Nanobody variants against RNA polymerase subunit Rpo8

The binder covers a patch of strands and adjoining loops on Rpo8, a DNA-directed RNA polymerase subunit from a Thermoprotei archaeon. This surface mixes aromatic and aliphatic side chains with a few charged ones. Structures and outcomes here all come from computation, with no assay behind them.

Target sequence: MSIRVKCSVKDMQRSYIPNVYIAEMDCGDVRIKMDIHEEVRTFDPGDDVAVVISKEVPSYKEGVDYVATGYVVTFRDLENSRRKMIVSLWGFVVVMEAPSELFTEFSPMDKVYMKISKE

Starting nanobody: QVQLQESGGGVVGPGGSLRLACAFSGRILGGFANAWFRQTPGEERDFVAAIFWDGGSTSYGDFVEGRFTITRDNAKNTVNLQMNFLKPEDTADYYCAAKALDASGDLEIYWGQGTQVTVSS

Predicted structure:
Amino acid sequence: MSIRVKCSVKDMQRSYIPNVYIAEMDCGDVRIKMDIHEEVRTFDPGDDVAVVISKEVPSYKEGVDYVATGYVVTFRDLENSRRKMIVSLWGFVVVMEAPSELFTEFSPMDKVYMKISKE
Amino acid sequence: QVQLQESGGGVVGPGGSLRLACAFSGRILGGFANAWFRQTPGEERDFVAAIFWDGGSTSYGDFVEGRFTITRDNAKNTVNLQMNFLKPEDTADYYCAAKALDASGDLEIYWGQGTQVTVSS
Repeated sequence: MSIRVKCSVKDMQRSYIPNVYIAEMDCGDVRIKMDIHEEVRTFDPGDDVAVVISKEVPSYKEGVDYVATGYVVTFRDLENSRRKMIVSLWGFVVVMEAPSELFTEFSPMDKVYMKISKE
Repeated sequence: QVQLQESGGGVVGPGGSLRLACAFSGRILGGFANAWFRQTPGEERDFVAAIFWDGGSTSYGDFVEGRFTITRDNAKNTVNLQMNFLKPEDTADYYCAAKALDASGDLEIYWGQGTQVTVSS
């Protein structure tokens, strides 16, 4: 039960809370916008990353990969059979926009893990 | 519509304490972070404190130096700022802010109207 996408990090802007940034990623048919704290930020604009959202604990390289846990908050239907999945990682928001078929295995309140690996 | 309302401001002597509260009104689908800022006339807002809803992790502006504590009260749906050992330089308008999903599913940052704290010398 996982979503696996390859993304290009397009932008990184400061949030209203210091040391928190808003990252934007282009993953082809998927777009990701997420809050990330500077202390755990392992990527910059221009980087290519692999992104995993999973209901199971993913394998990862400790000290190298970004790994966080949280839950699916809700979904928002969009035009053209697309949806946003909104996730909370300990209060840091992640918004994933994709074709609705990508999210069929996920429901609100599902516990999830997110991993981001630099390519 | 989601609105934030601050309370608990007032006048206190140096070394005194105040407890600010920030209450939500309106419906939200989920919240992510709350923060307190302060502002004096003609200056930009200074970051005071933040708390993240699910994990309860907190952060503070450097000038706080252990004097203030931010907490959430889920039963009252409020975020509080306990301010101890107040100094004249803490005099400012204090604003709460929240990053939350409104009932339409839009992710927004909401700001309160502010509450004045005055520390008289």

Positions run sequentially along each chain, without antibody numbering. At the start, binder residues F37, A97, K99, I109 and W111 gather around target Y16, while binder F47, A50 and F52 meet target I17. Substitutions are always in the binder.

1. Per the model, F to G at position 52, G to S at 55 and L to D at 101 together probably lower affinity sharply. The variant has no reliable placement. In the starting design, F52 in CDR2 lies against target I17, G91 and F92, G55 grazes target W90, and L101 in CDR3 rests on target I86. Removing a ring and putting a charge beside isoleucine could each cost nonpolar contact.

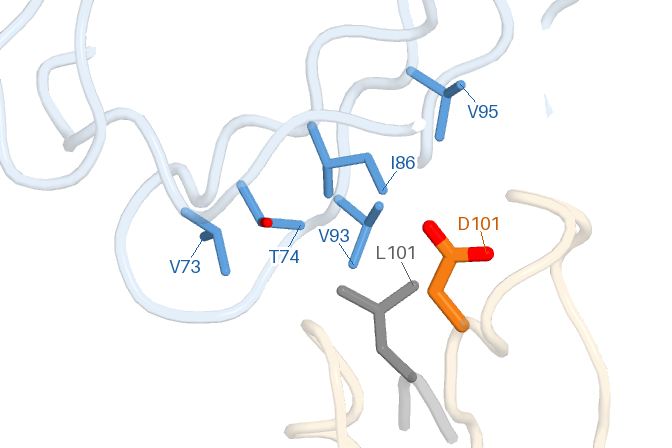
L to D at 101 near target V73, I86 and V93, with the old side chain gray, the new one orange and target residues blue. Here and below, any dashes link polar atoms that lie close in one sampled model; a bond that most other predictions lack is treated as absent in the text.

2. With A to V at position 33, F to R at 52 and G to L at 105, predicted affinity goes far down. A33 in CDR1 only brushes target Y16, I17 and G91, and G105 in CDR3 brushes target R76. Both gain bulk as position 52 trades a ring for a charge, but no dependable complex emerges to show which matters.

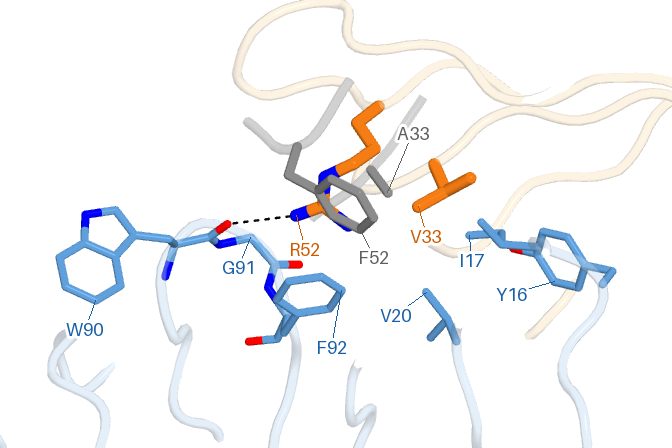
F to R at 52 and A to V at 33, with target Y16, I17, G91 and F92.

3. Given A to I at position 98 and K to Y at 99, both in CDR3, affinity probably sinks far below the best design so far. The docking becomes uncertain. A98 has little contact with target Y16, whereas K99 lies against it, hydrogen-bonds to it through the backbone and forms a salt bridge with target D35. Tyrosine cannot supply that charge, a plausible cost.

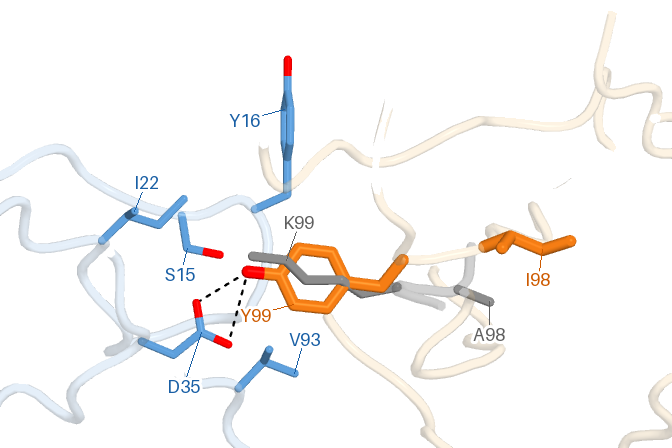
K to Y at 99 and A to I at 98, with target Y16, I22 and D35.

4. For L to E at position 101, S to A at 104 and D to G at 106, modelled binding deteriorates greatly. No trustworthy pose remains. S104 only skims target R76, but binder D106 forms a salt bridge with it. Glycine removes that pairing while glutamate replaces the leucine on target I86, so CDR3 may lose both kinds of support.

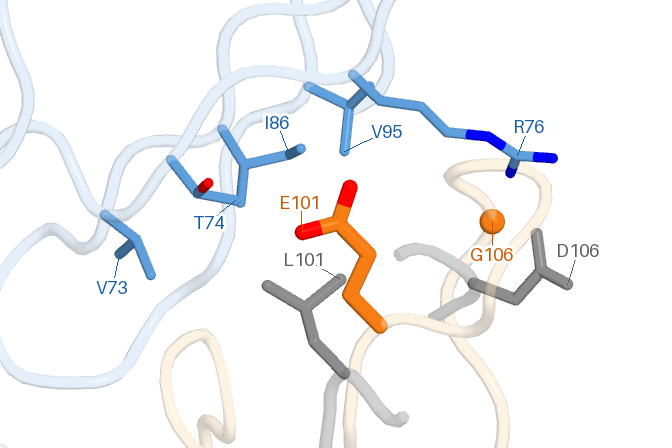
L to E at 101 and D to G at 106 near target R76 and I86, with the variant laid onto the earlier design's pose.

5. The variant with A to V at position 33 and S to D at 104 is predicted to bind much more weakly than the best design so far. It finds no settled position. A33 lightly meets the target's Y16 and I17 region and S104 lightly meets target R76; such faint contacts do not explain the loss.

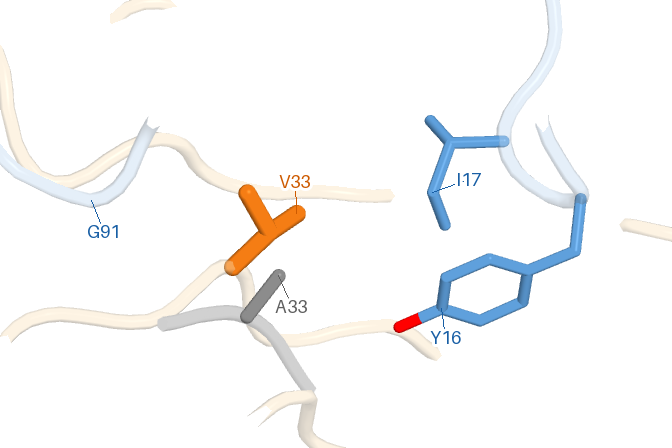
A to V at 33, with target Y16, I17 and G91.

6. The binder is altered by A to V at position 33 and G to L at 105. Its predicted grip loosens greatly, and its placement is unresolved. Both small residues sit just within reach of the target. Leucine may restrict a CDR3 shape that glycine allows near target R76, though valine's share is unknown.

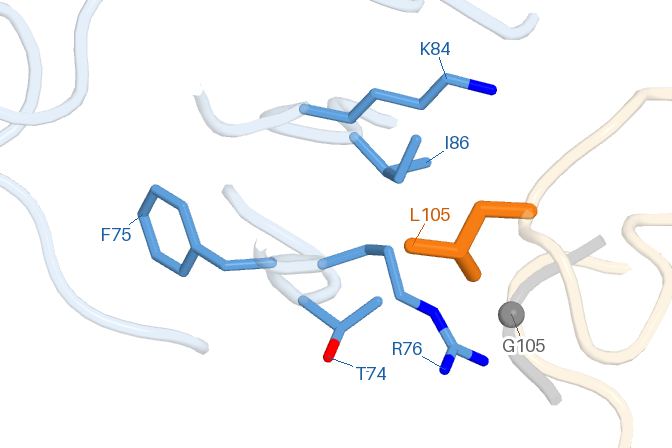
G to L at 105, with target T74, R76, K84 and I86.

7. K to Y at position 99, D to N at 106 and I to D at 109 probably reduce affinity heavily, per the model. No convincing complex forms. The substitutions remove the charges that pair with target D35 and R76, and put a carboxylate where I109 in CDR3 lies on the ring of target Y16. Any of these could contribute.

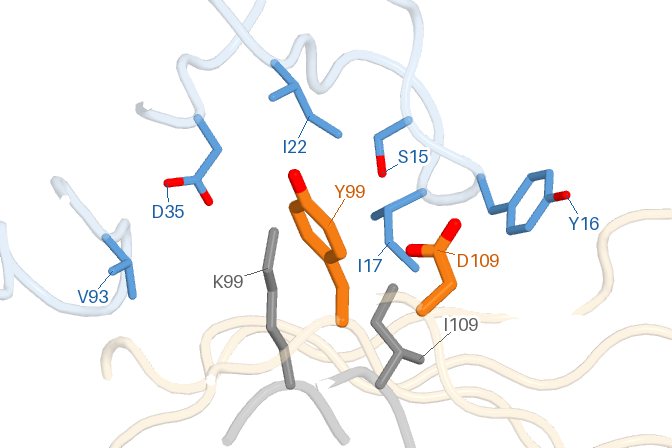
K to Y at 99 and I to D at 109, with target Y16, I17 and D35.

8. For F to T at position 32, F to I at 52 and G to D at 105, predicted affinity drops steeply. The binding geometry is uncertain. F32 in CDR1 covers target V73, S88, G91 and V93, and F52 also meets G91. Smaller side chains may leave this patch underfilled, while aspartate removes the flexible glycine near target R76.

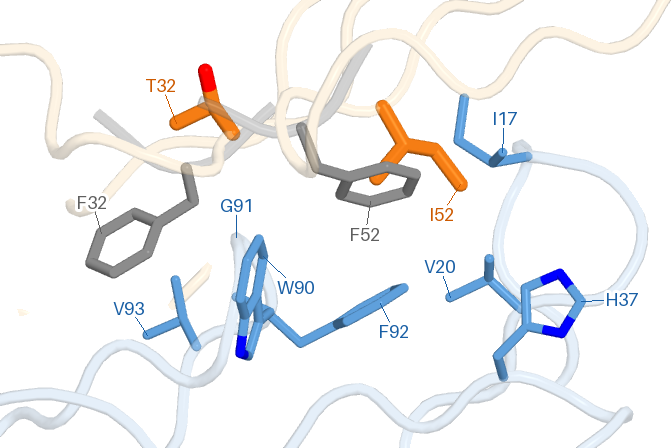
F to T at 32 and F to I at 52, with target I17, G91, F92 and V93.

9. With N to D at position 34, S to A at 59 and K to R at 99, affinity probably falls well below the best design so far. Positions 34 in CDR1 and 59 in CDR2 lose their faint contacts with target Y16 and I17, respectively. R99 keeps lysine's interactions and adds target I22, but the pose shifts. Binder F32 leaves target V73, S88 and G91 for V20 and D35, and binder L29 reaches V73. Keeping the salt bridge is apparently not enough.

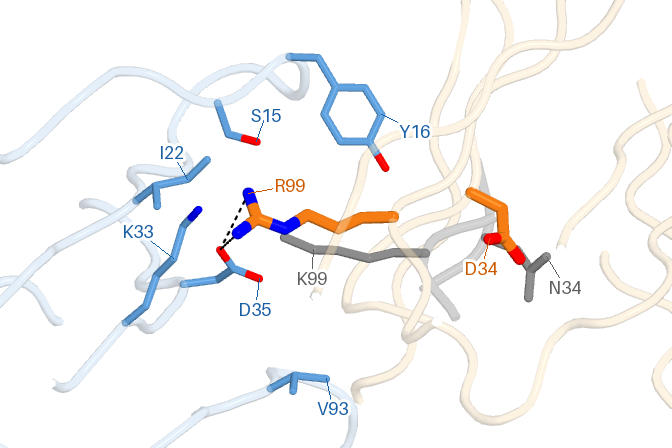
K to R at 99 and N to D at 34, with target Y16, I22 and D35.

10. For G to S at position 55 and G to L at 105, computed binding deteriorates badly. The model cannot place the variant with confidence. The glycines only graze target W90 and R76, respectively, so lost contacts explain little; reduced loop freedom is one possibility.

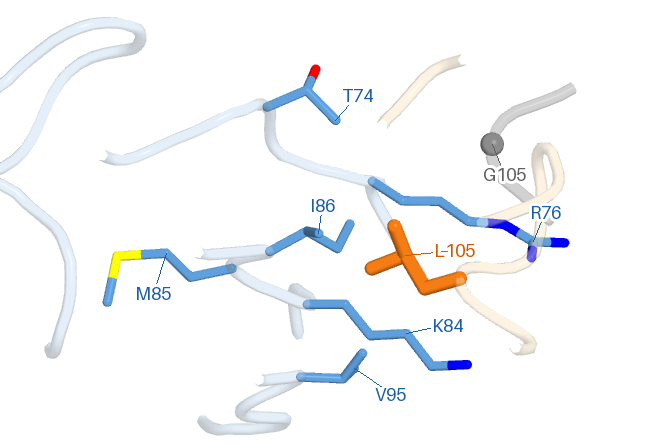
G to L at 105 near target R76, K84 and I86, with the variant laid onto the earlier design's pose.

11. The variant with F to R at position 52, G to S at 55 and I to W at 109 is predicted to bind tighter than the best design so far. R52 gives up target I17 but stays against G91 and F92 and hydrogen-bonds to the G91 backbone. S55 settles on target W90, and the broad ring of W109 spans target Y16 and I17, perhaps making up for the departed phenylalanine. Binder D54 also bonds to the G91 backbone, S104 makes a backbone hydrogen bond with target K84, and D106 pairs with K84. Binder F32 loses target S88 and G91, and binder A97 loses Y16. R52 and S55 each appeared in poorly scoring combinations, so no single substitution can take the credit. All three are carried forward.

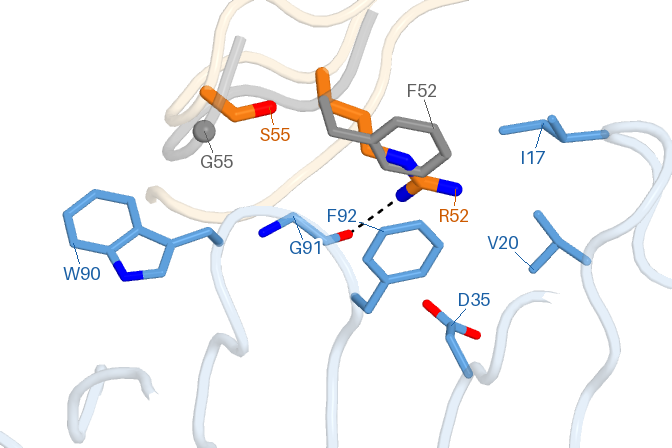
F to R at 52 and G to S at 55, with target I17, W90, G91 and F92.

12. The binder is altered by D to A at position 54 and D to Y at 102, and its predicted grip loosens. D54 in CDR2 hydrogen-bonds to target Y71, S88 and the G91 backbone; alanine keeps only the contact with W90. Binder R52 also lets go of G91, and binder S104 of K84. Y102 and G105 in CDR3 gain backbone hydrogen bonds with target R76, and binder F32 regains S88 and G91, but these seem not to replace the polar network.

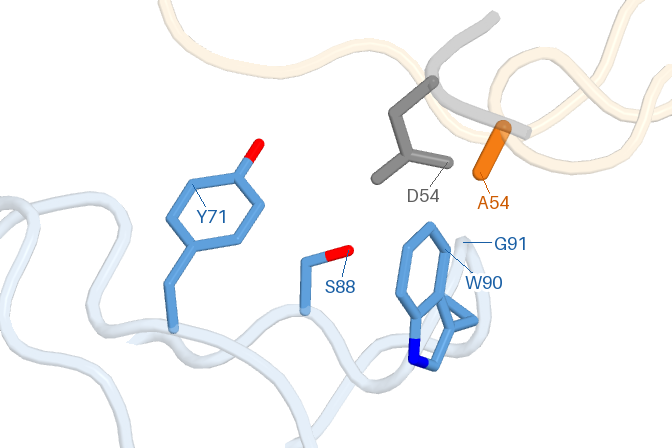
D to A at 54, with target Y71, S88, W90 and G91.

13. Per the model, G to I at position 31 and G to L at 105 probably cut affinity severely. I31 in CDR1 loses glycine's light contacts around target Y71 and S88. L105 lies against target R76 and forms a backbone hydrogen bond with it, but binder S104 and D106 release target K84, and binder L107 leaves V95. The new contact may come at the expense of the loop's fit.

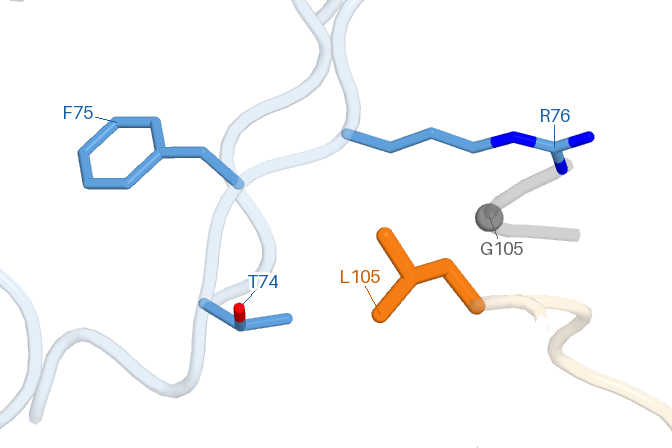
G to L at 105 near target T74, F75 and R76, with the old binder laid onto the new pose.

14. With A to V at position 33 and G to L at 105, now on the design from variant 11, predicted affinity goes down. V33 makes firmer contact with target I17 as binder A50 loses it. L105 spreads over target T74, R76, K84 and I86. The added contact does not explain the decline; a cost to loop shape might.

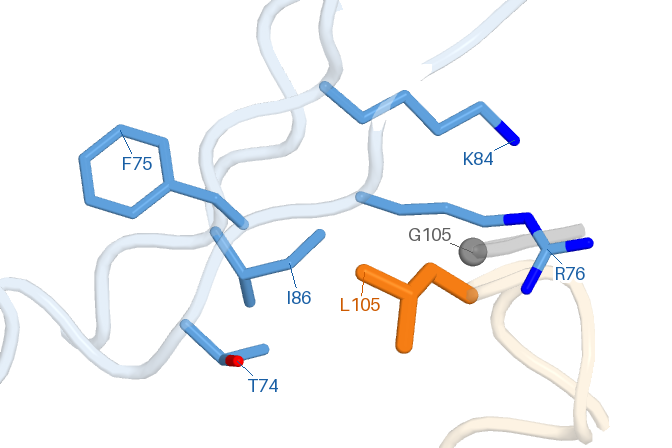
G to L at 105, with target T74, R76, K84 and I86.

15. Given N to I at position 34, W to L at 53 and G to L at 105, affinity probably ends far below the best design so far. Neither 34 in CDR1 nor 53 in CDR2 contacts the target consistently, before or after, while L105 meets target T74, R76 and I86. The cause may lie in the binder's own loop structure, which these contacts do not reveal.

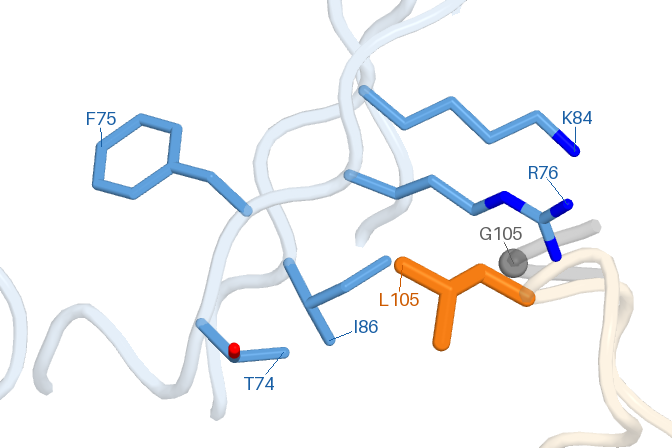
G to L at 105, with target T74, F75, R76 and I86.

16. For A to V at position 33 and S to D at 104, modelled binding improves on the best design so far. V33 takes over contact with target I17 from binder A50. D104 keeps serine's backbone hydrogen bond with target K84, and its charge may suit the nearby K84 and R76, although it shows no salt bridge. The same pair fared very poorly in variant 5, so its value appears to depend on the substitutions from variant 11. Both are carried forward.

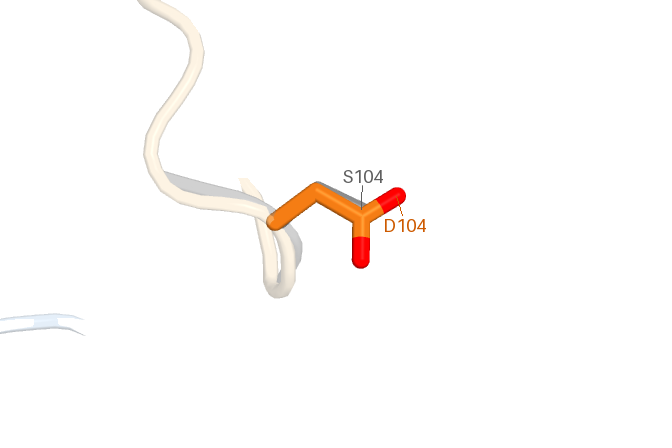
S to D at 104, with no target residue close enough to be drawn.

17. The variant with A to E at position 103 and G to L at 105 is expected to bind far more weakly than the best design so far. E103 in CDR3 loses alanine's slight contact with target R76, despite their opposite charges. L105 meets target T74 and R76, but binder D104 loses its bond to K84 and binder S55 leaves W90, suggesting a disturbance that reaches beyond CDR3.

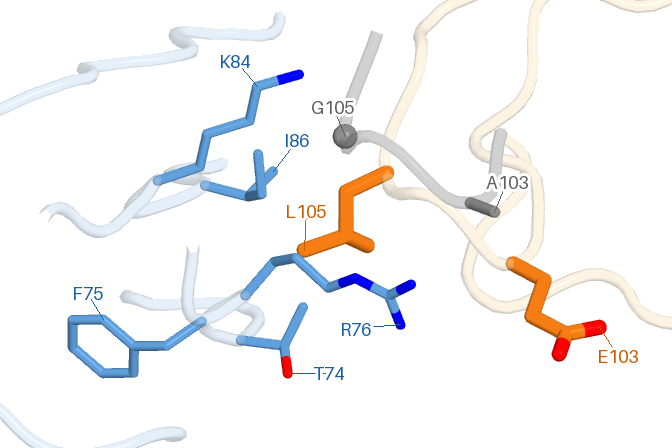
G to L at 105 and A to E at 103, with target T74, R76 and K84.

The best design overall is variant 16, which carries V33, R52, S55, D104 and W109. It has a confidently modelled interface and is predicted to bind better than the start.

Final sequence: QVQLQESGGGVVGPGGSLRLACAFSGRILGGFVNAWFRQTPGEERDFVAAIRWDSGSTSYGDFVEGRFTITRDNAKNTVNLQMNFLKPEDTADYYCAAKALDADGDLEWYWGQGTQVTVSS

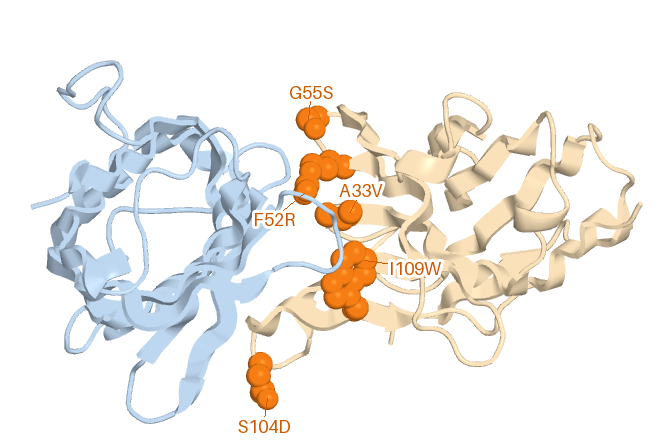
The whole final complex, with the target pale blue, the binder pale orange and side chains that differ from the start as orange spheres.

The predictions favor nonpolar, largely aromatic cover for target Y16, I17 and P18, supplied by binder V33, F37, F47, W109 and W111. Target I86 and V93 likewise take hydrophobic partners, binder L101, F32 and L107. Around target Y71, S88, W90 and G91, the favored arrangement is a hydrogen-bonding aspartate at 54, flanked by arginine at 52 and serine at 55. Opposite charges complete the interface: binder K99 faces target D35, and binder D106 faces target K84, with D104 alongside.

The predictions argue against acidic residues at 101 or 109, a smaller side chain at 32, and replacing D54, K99 or D106. They also favor glycine at 105, since every variant that replaces it fares worse, even when leucine adds contact. All these substitutions were tried in combination, so their individual effects remain inferences, and a pair disfavored on one background can be favored on another.